# Minibinder variants against an archaeal HEPN domain-containing protein

The target is a HEPN domain-containing protein from Archaea.

Target sequence: MKYRFEQCLQRGKIVRIPVDHELVAKELREAEQDLAAAEHSLTEANIKWAIIQGYYAQFHALRALVFSGGYREKSHSCLRYAVEALYVDEGLLPASVLEDFNFAMRTREGADYGCVYSDADARDVVASAGVVVDQIGRLLD

Starting binder sequence: MTEERKKRASEIFAKIEKTADEWIEKGFPNAEELAQRQENAADLYFEGVMSREEAVKILKGVKESIDSPEAKEYAEKLLQLFLELMSVIPRAER

Modelled complex:
């Protein structure tokens, strides 16, 4: 998996940045806000919004990891490859973090472009977002 | 994967990035988001999470959502490049 991360660096789709703890904290706050919004959307039966918000909660949490590692992504794919190389392959986070994000992404793409999705899928995306945001918040604490 | 297939894949990636960058630089509404949505579908296919048929449906759906003929041509070009990439790079097993 390091190959795909290295390809992102060569292509300029992930770049080195100085670690800025205020940017990391901002991304974690965005993740927590999106998670709360996703949970609220479920109570309102707005399942498409819950999927989108649960996806972005996970996205911002992953972005906080990458910023903390001294990188900035320019694509969602390279974000995943950076998290895999920097955290999952190093044993700092379980692979389930990326599996959950892949499921959220698939569910969002399906919801927007005509694939079938369910209330259960939306609940799973939001539940995973809660676990992932908590795991990442604790790691970066 | 052979060195020839790795080289071919790198050439296709370069064309994808150039096409997406040109689309974004043109200033069409949502260009960056829409190009990202097409990339997401291809990546989910390569990760073994999404079938080829599902990925192609989404790639086409992104294109069909675009009103501007010029912007739609960019999405069509990306669609064809991702299909070409799928013919070159092996899919991960799930």
């Amino acid at each position: 998996m390091k190959y795909r991360f290295e390809q992102c660096l060569q292509r300029g789709k992930i770049v080195r940045i100085p670690v800025d703890h205020e940017l990391v904290a901002k991304e974690l706050r965005e993740a927590e806000q999106d998670l709360a919004a996703a949970e609220h959307s479920l109570t309102e039966a707005n399942i498409k919004w819950a999927i989108i918000q649960g996806y972005y909660a996970q996205f911002h949490a992953l972005r906080a990891l990458v910023f903390s590692g001294g990188y900035r992504e320019k694509s969602h794919s390279c974000l995943r490859y950076a998290v895999e190389a920097l955290y999952v392959d190093e044993g700092l986070l379980p692979a389930s973090v990326l599996e959950d994000f892949n499921f959220a992404m698939r569910t969002r793409e399906g919801a927007d472009y005509g694939c079938v999705y369910s209330d259960a899928d939306a609940r799973d995306v939001v539940a995973s977002a809660g676990v992932v945001v908590d795991q990442i918040g604790r790691l970066l604490d | 994967m052979t060195e020839e297939r790795k080289k071919r894949a790198s050439e296709i990636f370069a064309k994808i990035e150039k096409t997406a960058d040109e689309w974004i630089e043109k200033g069409f509404p949502n260009a960056e988001e829409l190009a990202q949505r097409q990339e997401n579908a291809a990546d989910l296919y390569f990760e073994g999470v999404m079938s080829r048929e599902e990925a192609v449906k989404i790639l086409k759906g992104v294109k069909e959502s675009i009103d501007s003929p010029e912007a739609k041509e960019y999405a069509e070009k990306l669609l064809q490049l991702f299909l070409e990439l799928m013919s070159v790079i092996p899919r991960a097993e799930r």

All structures and changes in binding described here are computed predictions, not experimental observations.

## Asn40→Met and Val49→Lys

The first design combines Asn40→Met and Val49→Lys, and is predicted to bind more weakly than its parent, the starting binder. In binder helix 2, Asn40 lies against target Met105 and hydrogen-bonds to Glu109. Methionine reaches further, to target Arg80 and Phe101, but gives up that bond. In the following binder loop, lysine forms a backbone hydrogen bond to target Arg106, but loses valine's packing against Asn102 and Arg106 and brings a positive charge near Arg80. Either mutation could be responsible, and neither is kept.

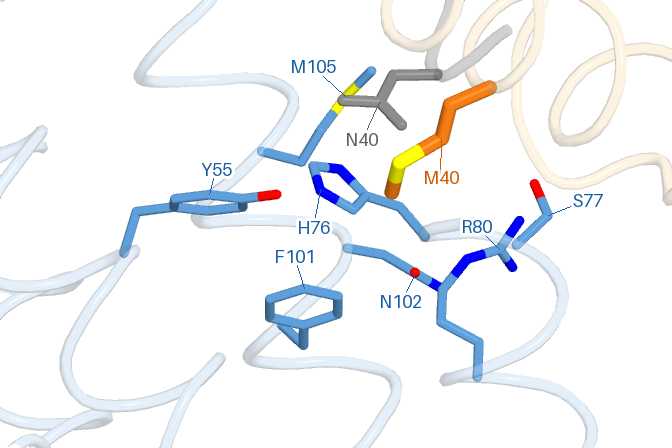
Asn40→Met, with the old side chain in gray, the new one in orange, and target residues including Arg80, Phe101 and Met105 in blue. Dashes in these pictures mark polar contacts in a single prediction; the description keeps to bonds found in a majority of the models.

## Glu17→Asp

With Glu17→Asp in binder helix 1, computed binding goes up sharply. Glutamate rests against target Arg11 and Lys13 and forms a salt bridge with Arg11. Aspartate, one methylene shorter, keeps only the salt bridge. Meanwhile, binder Met1 and Lys6 come into contact with target Tyr3, and binder Phe13 with target Gln7. The shorter acid may let helix 1 settle closer to the target while preserving the charge pair. This design becomes the parent.

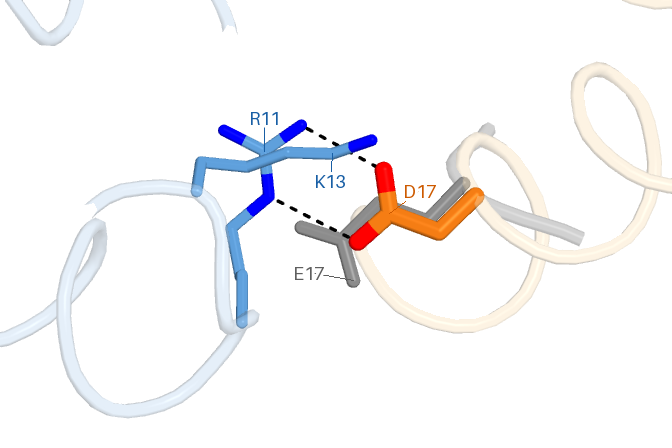
Glu17→Asp beside target Arg11 and Lys13.

## Asp17→Arg and Leu44→Phe

Together, Asp17→Arg and Leu44→Phe are predicted to be strongly deleterious. In the parent, Asp17 pairs with target Arg11, while Leu44 in helix 2 nestles among target Asn102, Met105 and Arg106. The mutant cannot be placed reliably on the target, so its contacts are unknown. Arginine could repel Arg11, and phenylalanine could be too bulky for leucine's site, but these possibilities cannot be separated. Both mutations are dropped.

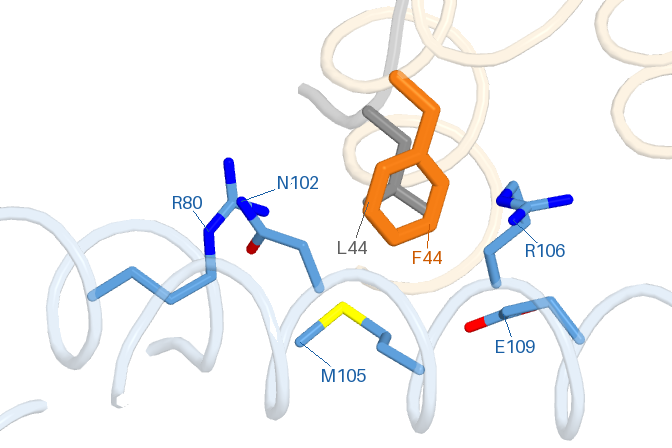
Leu44→Phe among target residues including Asn102, Met105 and Arg106.

## Asn40→Arg

The design carrying Asn40→Arg ranks worse than the parent. Arginine still touches target Met105, adds contact with His76, and turns the hydrogen bond with Glu109 into a salt bridge. However, binder Gln36 leaves target His76 and bonds to the backbone of Lys74 instead, and binder Glu33 loses its salt bridge with target Arg108. A long side chain at position 40 may disturb its neighbors, which would also fit the earlier methionine design. Asn40 stays.

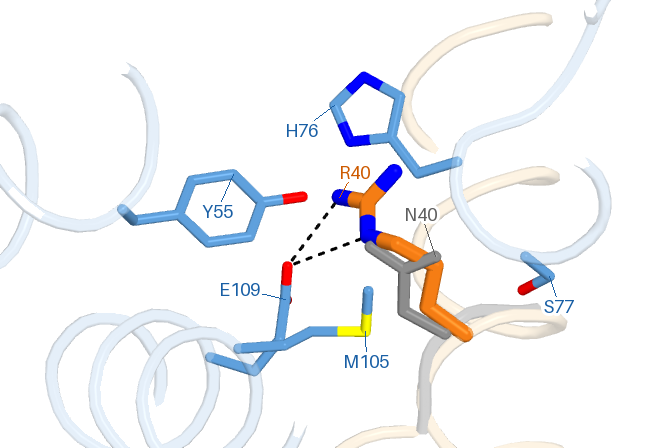
Asn40→Arg near target His76, Met105 and Glu109.

## Arg37→His

Arg37→His, in helix 2, gives a design predicted to bind more tightly. Arginine forms salt bridges with target Glu109 and Asp112, but also sits close to the positive charge of target Arg108. Histidine gives up the bridges, hydrogen-bonds to Glu109, and remains packed against Arg108, Glu109 and Tyr113. Being compact and mostly uncharged, it plausibly relieves enough repulsion to outweigh the lost charge pairs. His37 joins Asp17 in the new parent.

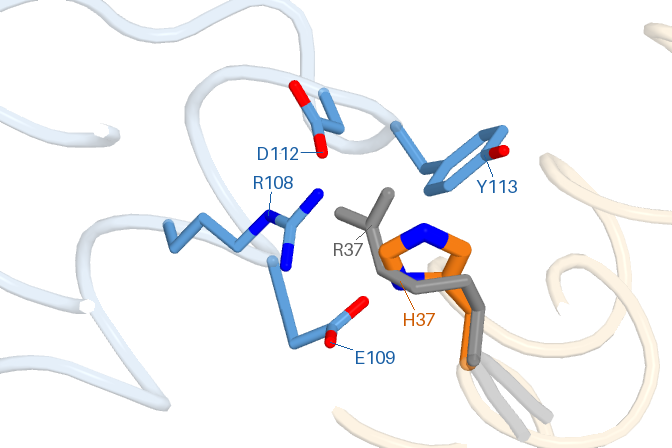
Arg37→His with target Arg108, Glu109, Asp112 and Tyr113.

## Met1→Trp and Met50→Lys

When Met1→Trp and Met50→Lys are made together, computed binding goes down steeply. At the binder's N-terminus, tryptophan touches target Tyr3 as methionine does. In the loop before helix 3, Lys50 still lies against target Arg106, but puts a like charge where there was a neutral side chain. Arg106 loses its salt bridge with binder Glu54 and its hydrogen bond with the backbone of binder Val49, although binder Phe46 gains contact with target Arg4. Repulsion at Arg106 is a plausible cause, but neither mutation is tested alone. The parent is unchanged.

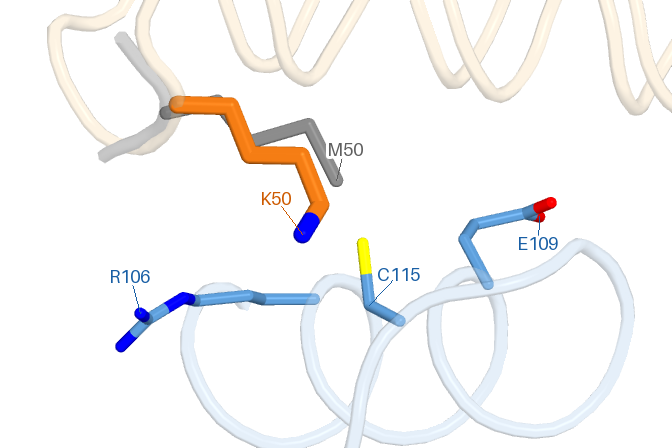
Met50→Lys with target Arg106, Glu109 and Cys115.

## Phe82→His

Phe82→His is predicted to be neutral. The position is in binder helix 4, where neither side chain makes a lasting contact with the target. That probably explains why a more polar ring makes so little difference. The mutation is not carried forward.

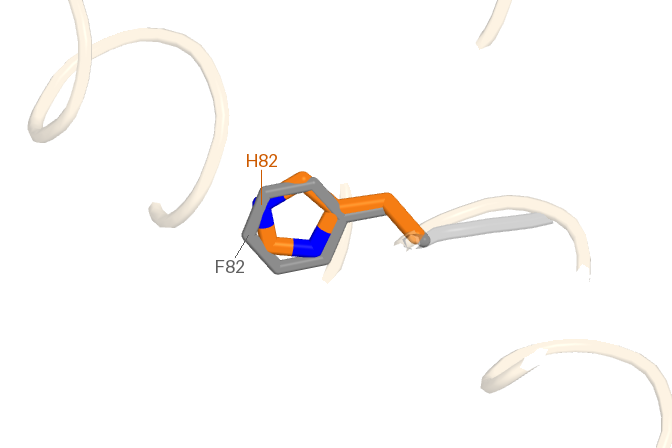
Phe82→His, with no target residue near enough to be shown.

## Phe13→Asn and Glu54→Phe

The design with Phe13→Asn and Glu54→Phe is predicted to bind more weakly. In helix 1, Phe13 spans target Gln7 and Arg11, whereas the smaller asparagine reaches only Arg11. In helix 3, Phe54 lies against target Arg106 and Gly110 but cannot replace glutamate's salt bridge with Arg106. Binder Asp17 gains a bridge to target Lys13, yet binder Glu39 loses its bridge to Arg11, and binder Met1 and Lys6 leave target Tyr3. Poorer seating of helix 1, the lost charge pair at Arg106, or both may account for the result. Neither mutation is kept.

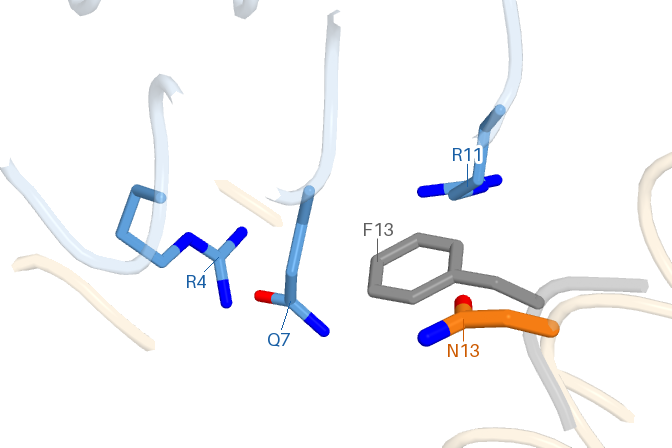
Phe13→Asn facing target Arg4, Gln7 and Arg11.

## Glu47→Asp

Glu47→Asp in helix 2 leaves computed binding about the same. Both acids touch target Tyr81 and hydrogen-bond to it. Aspartate adds salt bridges with target Arg4 and Arg80, and binder Ser65 comes to rest against target Tyr113. These apparent gains do not explain the flat result, although exposed salt bridges often contribute little once the cost of displacing water is paid. The parent keeps Glu47.

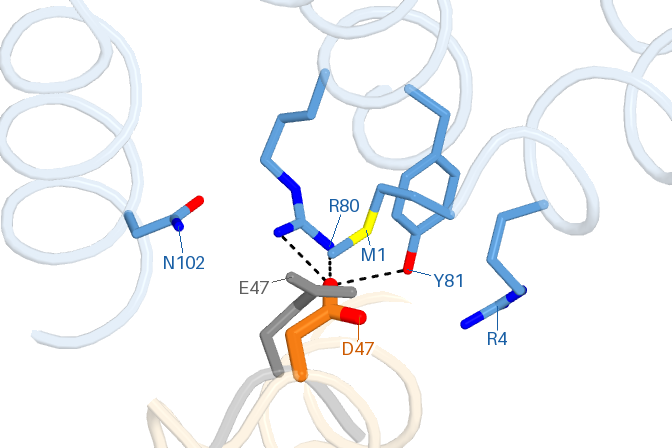
Glu47→Asp among target residues including Arg4, Arg80 and Tyr81.

## Glu39→Arg

With Glu39→Arg in helix 2, the design ranks far worse. Glutamate forms a salt bridge with target Arg11, and the mutation puts a positive charge beside that same residue. Helix 1 changes its contacts too: binder Met1 and Lys6 lose target Tyr3, and binder Phe13 loses target Gln7. Binder Asp17 now touches target Lys13 and binder Asp21 forms a salt bridge with it, but these do not compensate. Repulsion at Arg11 probably unsettles this whole side of the interface. Glu39 is retained.

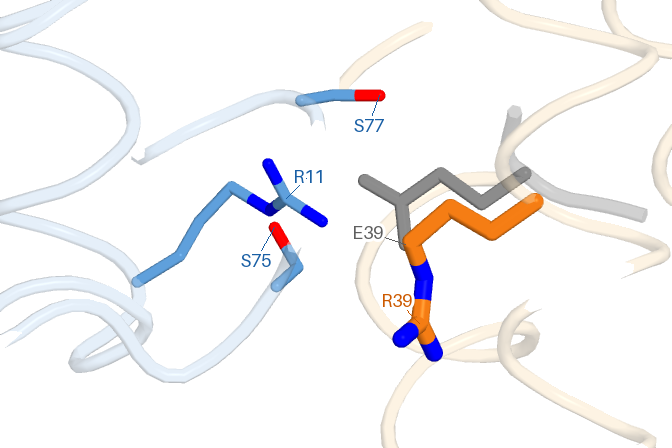
Glu39→Arg with target Arg11, Ser75 and Ser77.

## Glu33→Asp

Predicted binding is essentially unchanged by Glu33→Asp. From helix 2, glutamate reaches target Arg108 to form a salt bridge, while the shorter aspartate has no persistent partner. The backbone hydrogen bond between binder Val49 and target Arg106 also disappears. Neither interaction seems essential in this setting, and the parent stays as it is.

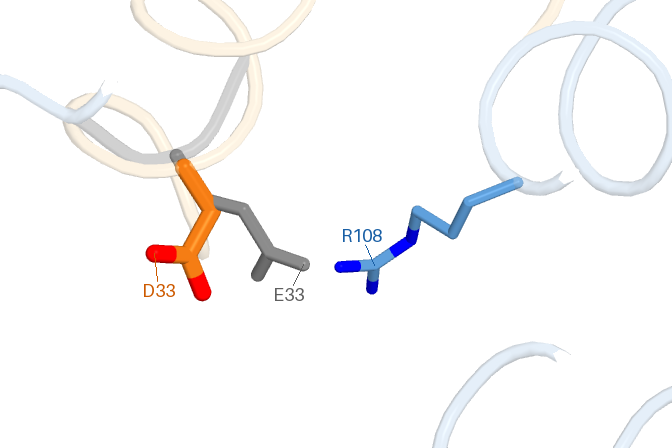
Glu33→Asp and target Arg108.

## Gln36→Asp

The Gln36→Asp design ranks about level with the parent. In helix 2, glutamine lies against target Ser75 and His76 and hydrogen-bonds to the His76 backbone. Aspartate keeps the packing without that bond, and binder Val49 again loses its backbone bond to target Arg106. The site appears to tolerate a shorter, charged side chain, but the mutation is not adopted from this design.

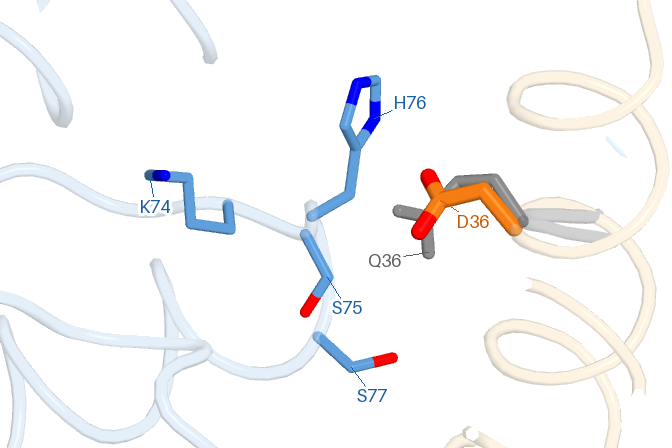
Gln36→Asp beside target Lys74, Ser75, His76 and Ser77.

## Gln36→Asp and Phe46→Val

Combining Gln36→Asp with Phe46→Val is predicted to be beneficial. As before, Asp36 stays against target Ser75 and His76 and lacks glutamine's hydrogen bond. Position 46, later in helix 2, only grazes target Arg4 as either phenylalanine or valine. Since Gln36→Asp alone is neutral in the same parent, the gain appears to need Val46, whether on its own or in combination with Asp36. The contacts do not show why. Both mutations enter the new parent.

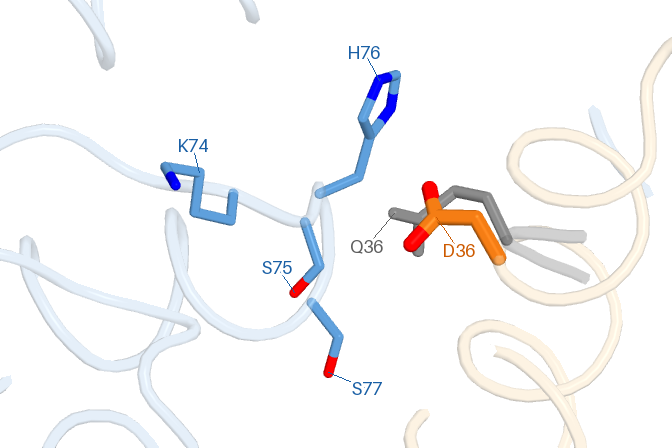
Gln36→Asp in the paired design, with target Lys74, Ser75, His76 and Ser77.

## Glu32→Gln

Computed binding holds steady with Glu32→Gln. This helix 2 position makes only a glancing contact with target Lys74 as either the acid or the amide, so its charge seems to matter little. Binder Ser10 loses a hydrogen bond to target Gln7, and binder Asp36 loses contact with target Ser75, at no evident cost. The mutation is not kept.

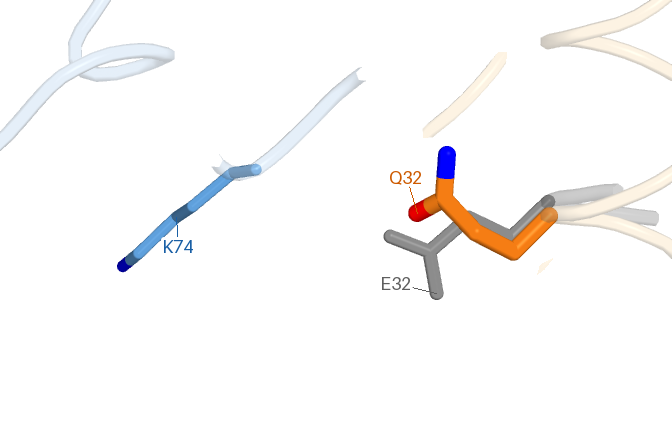
Glu32→Gln near target Lys74.

## Lys57→Met

Lys57→Met in helix 3 is predicted to have no appreciable effect. Lysine touches target Gly114 and hydrogen-bonds to its backbone, whereas methionine offers only the packing. Binder Leu34 gains contact with target Tyr113, while the bond from binder Ser10 to target Gln7 is lost. These changes may be individually minor or may offset one another. Lys57 remains in the parent.

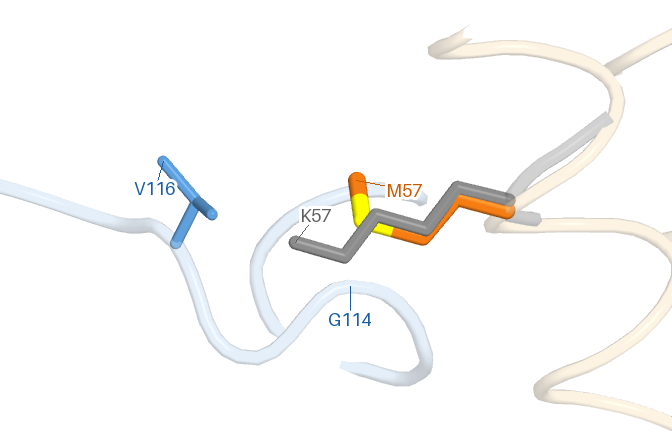
Lys57→Met beside target Gly114 and Val116.

## Phe13→Leu

With Phe13→Leu, the design ranks about the same as the parent. Leucine covers target Gln7 and Arg11 as phenylalanine does, although binder Ser10 loses its bond to Gln7. The earlier asparagine fails to reach Gln7, so this position may call for a sizeable nonpolar side chain without needing an aromatic ring. The parent keeps Phe13.

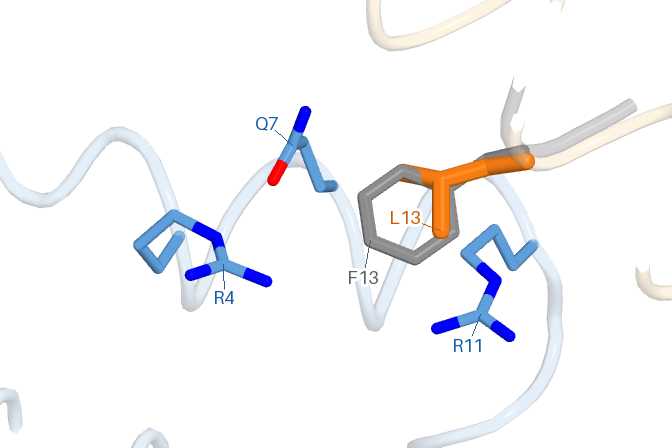
Phe13→Leu facing target Arg4, Gln7 and Arg11.

## The resulting design and what the target favors

The best design carries Glu17→Asp, Gln36→Asp, Arg37→His and Phe46→Val. It is predicted to bind far more tightly than the starting binder, and its interface is modelled with confidence.

Final binder sequence: MTEERKKRASEIFAKIDKTADEWIEKGFPNAEELADHQENAADLYVEGVMSREEAVKILKGVKESIDSPEAKEYAEKLLQLFLELMSVIPRAER

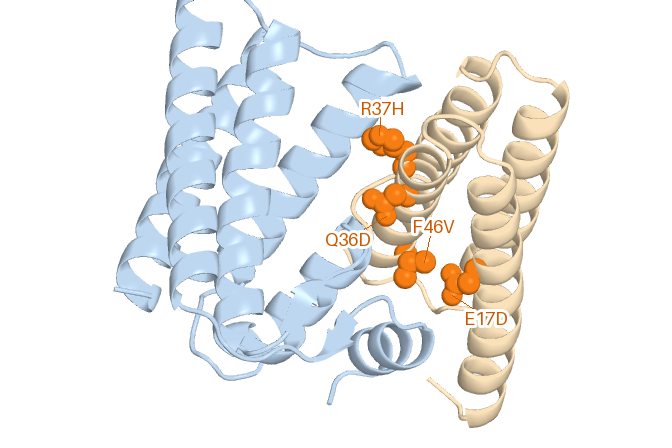
The whole final complex, with the target in pale blue, the binder in pale orange, and side chains that differ from the start as orange spheres.

The predictions favor acidic binder residues opposite several of the target's arginines. The clearest case is target Arg11, which pairs with binder Asp17 and Glu39, with the shorter acid preferred at position 17. Binder Asp43 and Glu54 likewise pair with target Arg4 and Arg106, respectively, though their individual contributions are untested. Salt bridges do not always improve predicted binding: adding them at position 47 or removing one at position 33 changes little.

Nonpolar side chains supply much of the modelled packing. Phenylalanine or leucine suits binder position 13, against target Gln7 and Arg11. Binder Leu44, Val49 and Met50 cover the target patch formed by Asn102, Met105 and Arg106, while binder Ile58 and Val62 meet target Tyr113. Around target Glu109, the predictions favor compact hydrogen-bonding residues, namely histidine at binder position 37 and asparagine at 40. Valine at 46 is favored alongside aspartate at 36, for reasons that remain unclear.

The main thing to avoid, according to the predictions, is positive charge beside the target's arginines. Single mutations support this at binder positions 37 and 39, and paired mutations are consistent with it at 17, 49 and 50. Long side chains at position 40 are also disfavored, as are designs in which the binder's N-terminal end loses contact with target Tyr3 and Gln7.